Client: The target is a thioredoxin domain-containing protein from Hymenobacter, and the sequence may be one domain of it. The binder is a three-helix minibinder of 68 residues.
Target: MPLTTVLPDSSPAAEATVLLVLLPPVGTAQPVRAATLAALQALQQRLGSVIRVLTVDEGSYPVVVRSFAPVDLPAFVLVRRGVELWRQQGLPEGEFIVAELLSKLAPPGAAEPAAG
Starting binder: SNEIEKEKKKAEEIFEEVVEKNSKASKEFLEKLLKIHEEYLSKILSKGLKSLIVYLLLMAEEAEEKKQ
What does the binding site look like?

Consultant: It is a mostly greasy surface with charges near its edges. In the starting model, binder helix 1 lies along target residues Ser60 to Val64, where the Glu17 side chain hydrogen-bonds to the backbone of Val63 and Val64. Binder helix 3 covers Val18, Leu54, Phe68 and Val79, and it places Lys50 by target Glu84 and Glu61 and Glu65 by target Arg52. All of this, like every effect discussed below, is what a structure prediction model expects; none of it has been measured, and real binding may differ.

Client: Take the starting design as the reference. What happens to predicted binding when the binder carries Ile14→Tyr + Glu17→Met + Ile53→Val + Glu61→Met? Ile14 lightly touches target Val63, Val64 and Ser67, Glu17 packs on Tyr61, Pro62 and Val63 besides its hydrogen bonds, Ile53 packs on Phe68, and Glu61 pairs with Arg52.

Consultant: Binding probably deteriorates, so the reference stays. The model cannot place this mutant reliably, so there are no new contacts to read. Methionine has no charge, so it can replace neither the Glu17 hydrogen bonds nor the Glu61 salt bridge. That likely contributes, though four mutations share the result.

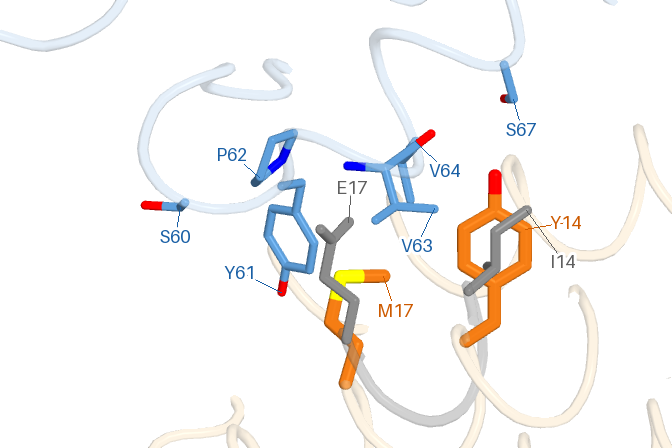
Binder Glu17→Met and Ile14→Tyr, laid onto the earlier pose, with old side chains gray, new ones orange and target residues Ser60 to Val64 and Ser67 blue. Here and below, any dashes link polar atoms that lie close in one sampled model; only those that persist from model to model count as bonds in the text.

Client: True or false: the Glu13→Lys + Ile53→Leu mutant is predicted to bind less tightly than the reference. Glu13, on helix 1, only grazes target Val63, and Ile53, on helix 3, packs on Phe68.

Consultant: True, it is predicted to bind less tightly, and the reference stays. Again the modelled pose is unreliable. Leucine is as greasy as isoleucine, and Glu13 had little contact to lose, so the contacts do not explain the drop or say which mutation matters.

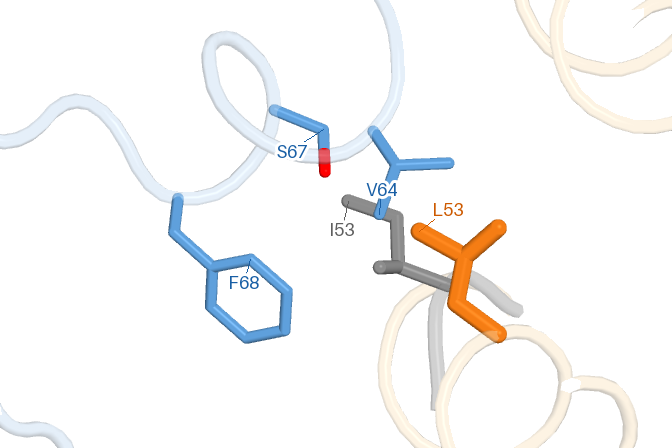
Binder Ile53→Leu near target residues Val64, Ser67 and Phe68.

Client: If you tried Lys21→Gln + Leu52→Phe, what outcome would you anticipate? Lys21, on helix 1, packs on target Ser60 and Tyr61, while Leu52, on helix 3, has no steady target contact.

Consultant: An improvement, by prediction, and both mutations enter the reference. Gln21 still packs on Ser60 and Tyr61, and its side chain now hydrogen-bonds to the backbone of Ser60. That added polar contact is a plausible reason. Phe52 touches the target no more than Leu52 did, but its share cannot be ruled out.

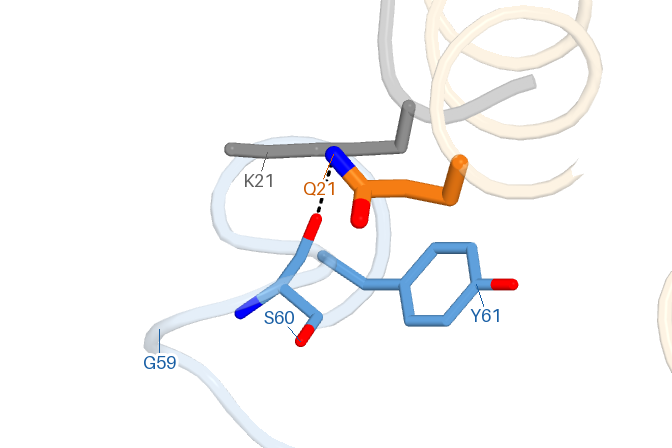
Binder Lys21→Gln near target residues Gly59, Ser60 and Tyr61.

Client: Is the Gly48→Pro mutant predicted to bind worse? Gly48 sits in the loop before helix 3 and makes no steady contact with the target.

Consultant: No, better, according to the model, and Pro48 joins the reference. It now packs on target Gly82. Glycine has no side chain to offer, so the likely gain is the small nonpolar surface that proline adds. This mutation stands alone, so the predicted benefit is its own.

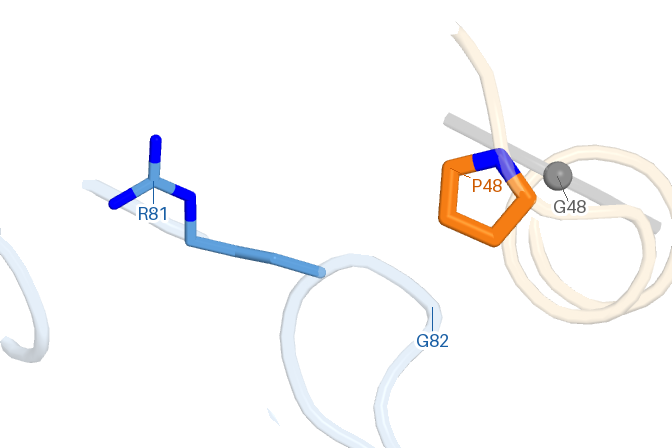
Binder Gly48→Pro near target residues Arg81 and Gly82.

Client: Does Glu13→Tyr + Glu17→Gln + Gln21→Ser + Pro48→Gln favour predicted binding or disfavour it? Glu13 grazes Val63, Glu17 holds Tyr61 to Val64, Gln21 holds Ser60 and Tyr61, and Pro48 packs on Gly82.

Consultant: It disfavours it, with a large predicted loss, and the reference is unchanged. No trustworthy pose comes back. Gln17 is polar but lacks glutamate's charge, which may weaken its hold on the Val63 and Val64 backbone. Three other positions changed too, so that is only one candidate.

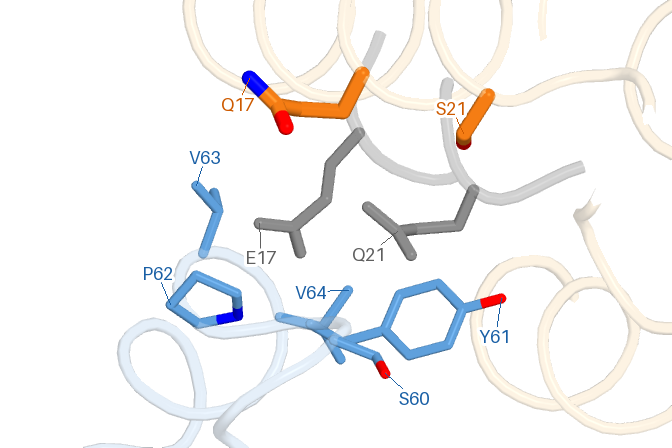
Binder Glu17→Gln and Gln21→Ser, laid onto the earlier pose, near target residues Ser60 to Val64.

Client: How does the Lys10→Arg mutant compare with the reference in predicted affinity? Lys10 is on helix 1, without steady target contact.

Consultant: It is predicted to match the reference closely, and the reference keeps Lys10. Arg10 makes no steady contact either. One positive charge replaces another away from the interface, which probably explains why little changes.

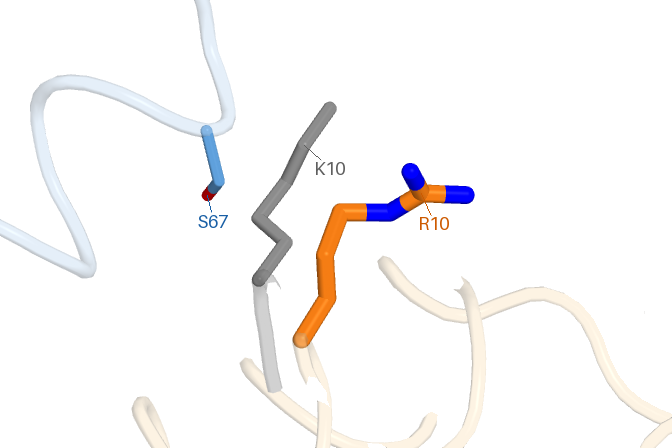
Binder Lys10→Arg, with target residue Ser67 drawn.

Client: What happens to predicted binding with Ile14→Val alone? Ile14 lightly touches Val63, Val64 and Ser67.

Consultant: Binding probably deteriorates, and by a lot, so Ile14 stays. The model loses confidence in the pose. Valine is a smaller greasy side chain and may fill the space less well, but contacts this light do not account for so large a drop.

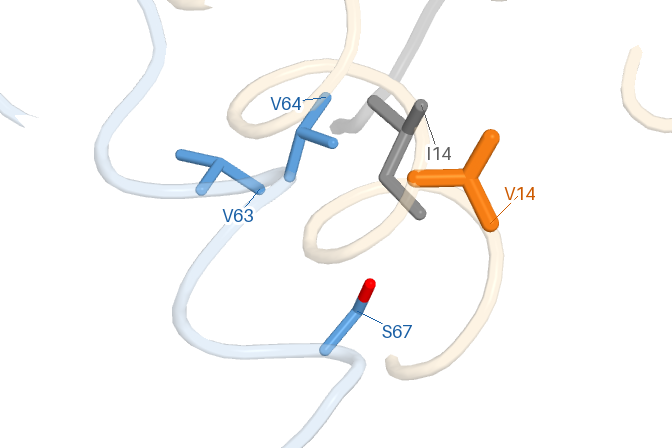
Binder Ile14→Val, laid onto the earlier pose, near target residues Val63, Val64 and Ser67.

Client: True or false: the Glu17→Arg + Leu57→Phe mutant is expected to bind less tightly than the reference. Glu17 has the contacts already described, and Leu57, on helix 3, packs on target Leu54.

Consultant: True; it is expected to bind far less tightly, and the reference stays. The pose is again unreliable. Arg17 reverses the charge at a position where glutamate hydrogen-bonds to the target backbone, a likely problem, but this pair alone cannot separate it from Phe57.

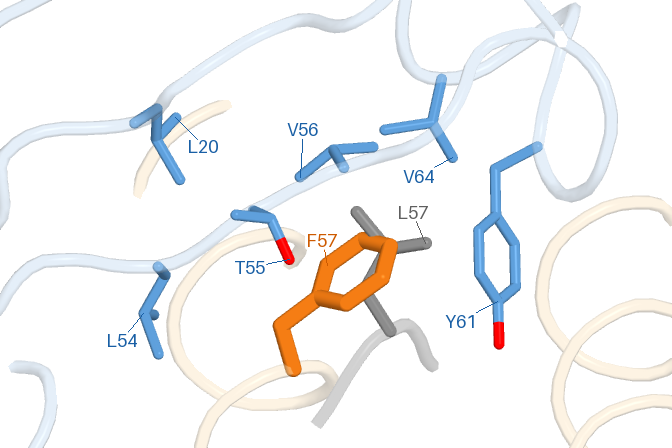
Binder Leu57→Phe near target residues Leu20, Leu54, Thr55, Val56, Tyr61 and Val64.

Client: Then if you tried Leu57→Phe by itself, what would you anticipate, given that Leu57 packs on Leu54?

Consultant: A steep decline, by prediction, so Leu57 stays. This time there is a pose to read: Phe57 packs on Val56, Tyr61 and Val64 instead of Leu54, and binder Lys50 also gains packing on Val79. The contact list looks richer, so it does not explain the loss. Phenylalanine's bulk may be poorly accommodated, but that is a guess. Phe57 alone is enough for a large predicted drop, which leaves the effect of Arg17 unknown.

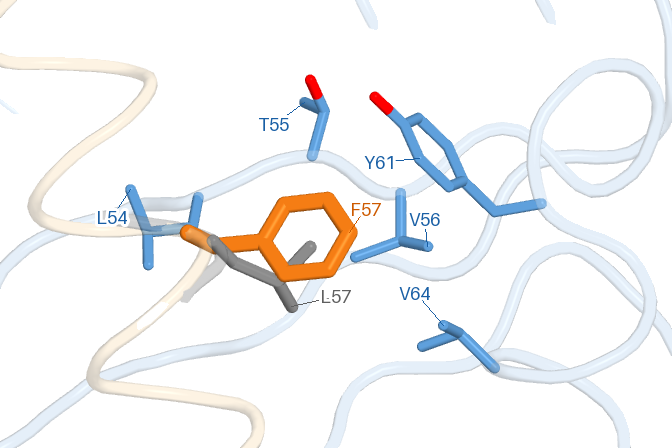
Binder Leu57→Phe, with the old binder laid onto the new pose, near target residues Leu54, Thr55, Val56, Tyr61 and Val64.

Client: Is the Glu13→Asp + Lys50→Tyr + Leu58→Ile + Glu61→Thr mutant predicted to bind worse? Glu13 grazes Val63. Lys50 packs on Phe68, Gly82 and Glu84 and pairs with Glu84, though it sits near the like-charged target Arg87. Leu58 packs on Val18, Arg52 and Leu54, and Glu61 packs on Leu54.

Consultant: Yes, much worse by prediction, and the reference is kept. The new side chains have no dependable placement. Tyrosine is uncharged, so it cannot keep the salt bridge to Glu84, which is a probable part of the loss. The other three mutations may also matter.

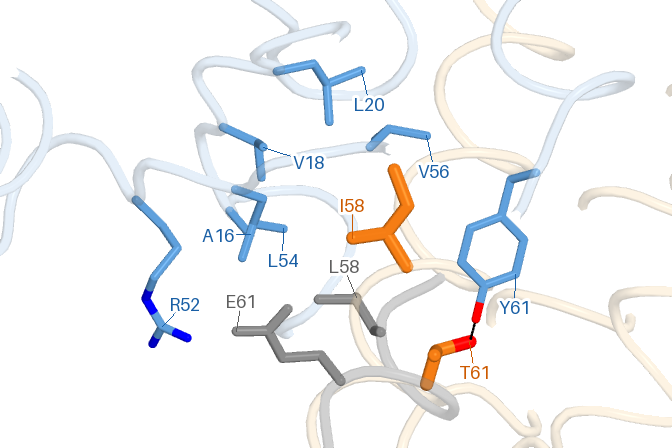
Binder Leu58→Ile and Glu61→Thr near target residues Ala16, Val18, Leu20, Arg52, Leu54, Val56 and Tyr61.

Client: Does Gln21→Leu + Val54→Arg favour predicted binding or disfavour it? Gln21 packs on Ser60 and Tyr61 and hydrogen-bonds to the Ser60 backbone, while Val54, on helix 3, packs on Val18 and Val79.

Consultant: It strongly disfavours it in the predictions, and the reference stands. The pose cannot be trusted. Arg54 would bring a charge to a greasy patch, a likely cost, but Leu21 also gives up a hydrogen bond, and the two are not separated.

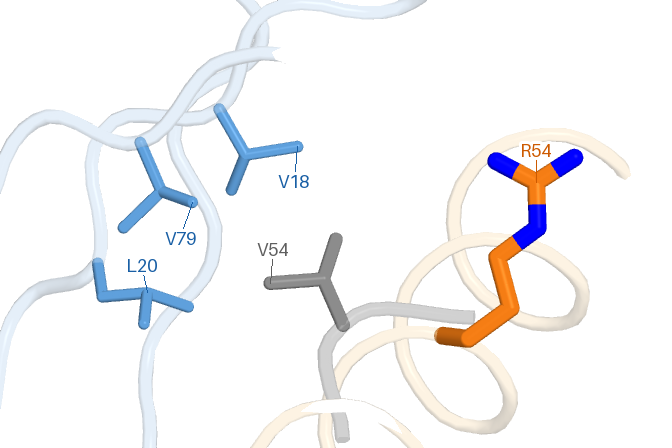
Binder Val54→Arg, laid onto the earlier pose, near target residues Val18, Leu20 and Val79.

Client: How does Ile14→Pro + Ala60→Leu + Glu61→Arg + Glu65→Asp compare with the reference? Ile14 lightly touches Val63, Val64 and Ser67, Ala60 grazes Tyr61, Glu61 packs on Leu54, and Glu65 pairs with Arg52.

Consultant: It is predicted to fall far short, so none of the four is kept. The binder shifts. Pro14 loses its contacts, Asp65 loses the salt bridge, and Glu17 loses its packing on Tyr61 and Pro62 and its bond to the Val63 backbone. Binder Leu34 and Lys35 pick up Tyr61, and Lys35 also bonds to the Ser60 backbone, without making up the difference. Leu60 still grazes Tyr61, and Arg61 still packs on Leu54 but now sits near Arg52, where like charges probably repel. No single mutation can be blamed.

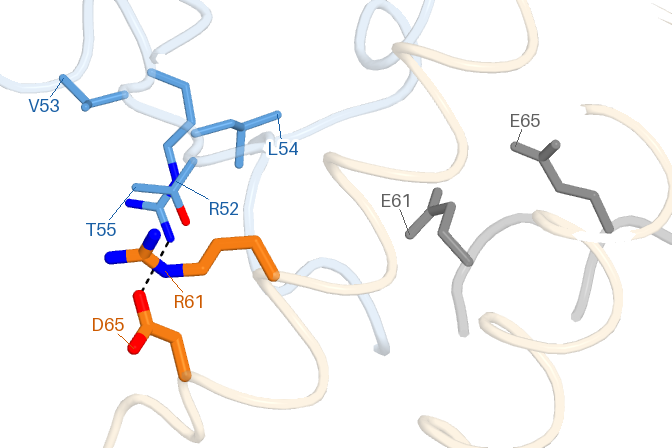
Binder Glu61→Arg and Glu65→Asp, with the old binder laid onto the new pose, near target residues Arg52 to Thr55.

Client: What happens to predicted binding with Pro48→Arg, given that Pro48 packs on Gly82?

Consultant: Binding probably deteriorates sharply, and Pro48 stays. Arg48 packs on target Thr4 instead of Gly82. A long, charged side chain seems a poor substitute for compact proline here, although one exchanged contact hardly explains so large a loss.

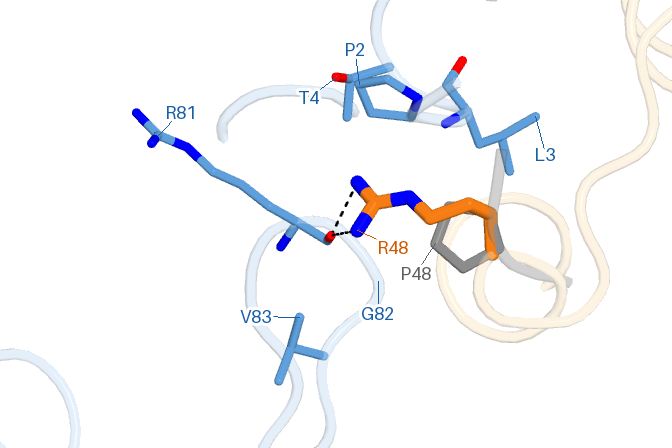
Binder Pro48→Arg, with the old binder laid onto the new pose, near target residues Pro2, Leu3, Thr4, Arg81, Gly82 and Val83.

Client: True or false: the Phe15→Tyr + Ser46→Gln + Val54→Ile + Tyr55→Ser mutant is predicted to bind less tightly than the reference. Val54 packs on Val18 and Val79; the other three have no steady target contact.

Consultant: False; it is predicted to bind more tightly, and all four mutations enter the reference. Ile54 packs on Val18 and Leu20, and Ser55 now grazes Ser11 and Ala13. Tyr15 and Gln46 still make no steady contact. Isoleucine's larger greasy side chain may help, but the gain belongs to the set.

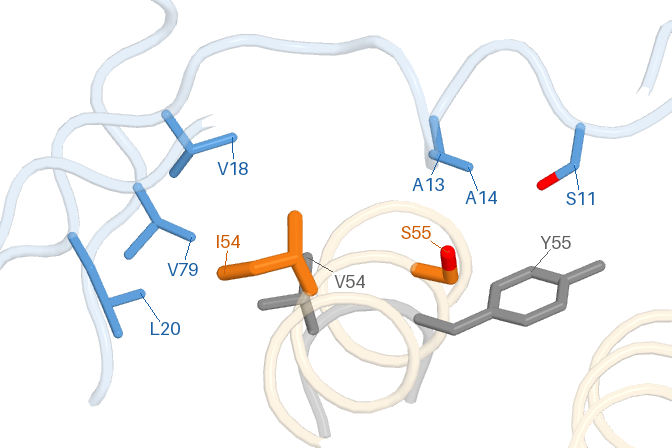
Binder Val54→Ile and Tyr55→Ser near target residues Ser11, Ala13, Ala14, Val18, Leu20 and Val79.

Client: If you tried Glu39→Asp + Lys50→Gln + Ile54→Val + Glu61→Asp, what would you anticipate? Glu39, on helix 2, has no steady contact. Lys50 packs on Phe68 and Gly82 and pairs with Glu84, Ile54 packs on Val18 and Leu20, and Glu61 pairs with Arg52 and packs on Leu54.

Consultant: A large decline, by prediction, leaving the reference as it was. The pose shifts. Gln50 keeps Phe68 and hydrogen-bonds to the Ser67 backbone, but loses Gly82 and, being neutral, the salt bridge to Glu84. That is the likeliest visible cause, since Val54 and Asp61 keep their predecessors' contacts and Asp39 still has none.

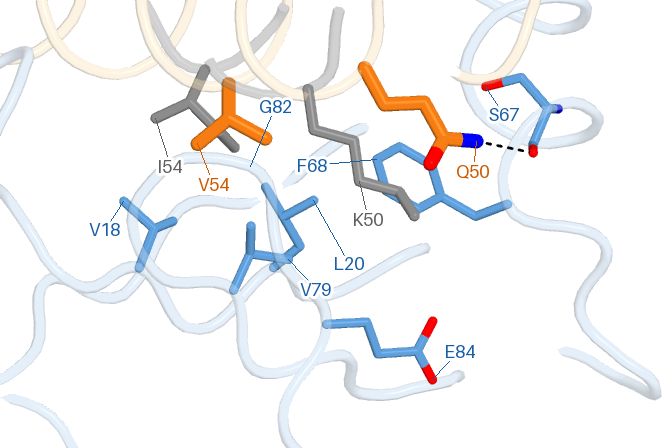
Binder Lys50→Gln and Ile54→Val near target residues Val18, Leu20, Ser67, Phe68, Val79, Gly82 and Glu84.

Client: Is the Glu17→Asp + Ile53→Ala + Leu57→Arg + Leu58→Asn mutant predicted to bind worse? Glu17 holds Tyr61 to Val64, Ile53 packs on Phe68, Leu57 on Leu54, and Leu58 on Ala13 and Arg52.

Consultant: Yes, far worse in the predictions, and the reference stays. No reliable pose emerges. Three greasy side chains on helix 3 become smaller, charged or polar, which probably weakens the packing. Asp17 may add to that, but its share is unknown.

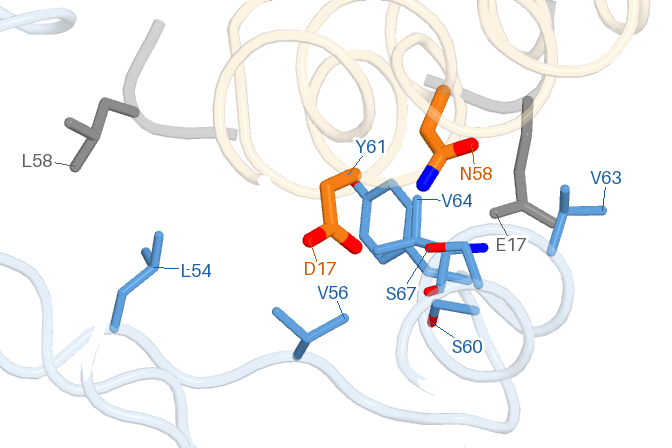
Binder Glu17→Asp and Leu58→Asn, laid onto the earlier pose, near target residues Leu54, Val56, Ser60, Tyr61, Val63, Val64 and Ser67.

Client: Does Ile14→Val favour predicted binding or disfavour it in the current reference? Ile14 still lightly touches Val63, Val64 and Ser67.

Consultant: It disfavours it, by prediction, and Ile14 is retained. Val14 keeps the same light contacts, and Leu57 even gains packing on Val56, so the contacts do not explain the loss. Valine's smaller greasy surface remains a possible reason, as in the earlier test.

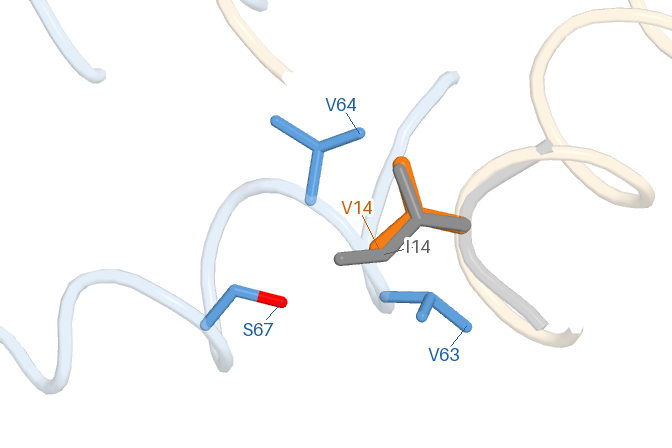
Binder Ile14→Val near target residues Val63, Val64 and Ser67.

Client: Which design stands as the best overall?

Consultant: The reference carrying Phe15→Tyr, Lys21→Gln, Ser46→Gln, Gly48→Pro, Leu52→Phe, Val54→Ile and Tyr55→Ser. It is predicted to bind far better than the starting design, with a confidently modelled interface.
Final binder: SNEIEKEKKKAEEIYEEVVEQNSKASKEFLEKLLKIHEEYLSKILQKPLKSFIISLLLMAEEAEEKKQ

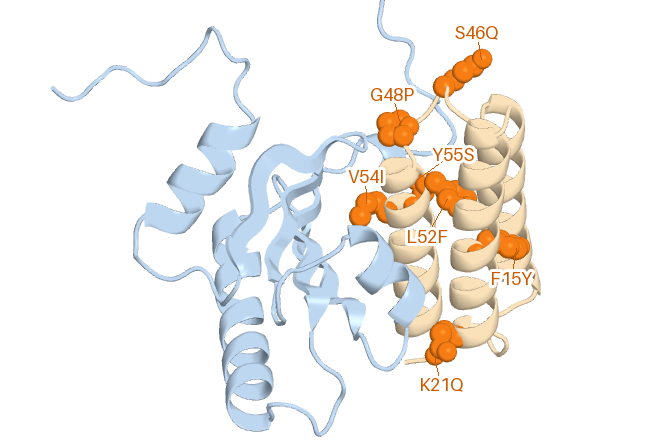
The whole final complex, target pale blue and binder pale orange, with side chains that differ from the start as orange spheres.

Client: What does this target want from a binder?

Consultant: The predictions favor a greasy core on helix 3 with well-placed polar and charged groups around it. The clearest lessons come from single mutations. Position 57 favors leucine over phenylalanine, position 14 favors isoleucine over valine, and position 48 favors proline over glycine or arginine.

The rest is less certain, because mutations came together. At 17, glutamate looks best kept: Met, Gln, Arg and Asp all appeared only in losing sets. At 50, lysine suits target Glu84, and the sets with neutral Tyr or Gln lost. At 61 and 65, glutamate suits target Arg52; every set that replaced either one lost, even where Asp61 kept the salt bridge. At 21, glutamine came in with a gain, while Ser and Leu came with losses.

Positions 53, 54 and 58 seem to want greasy side chains of the right shape: isoleucine, isoleucine and leucine in the best design. Even close substitutes there sat in losing sets, though none was tested alone. What to avoid, then, is charge or extra bulk in the greasy core, loss of the charges facing Glu84 and Arg52, and the assumption that more contacts mean tighter predicted binding. Phe57 gained contacts and still fell far behind.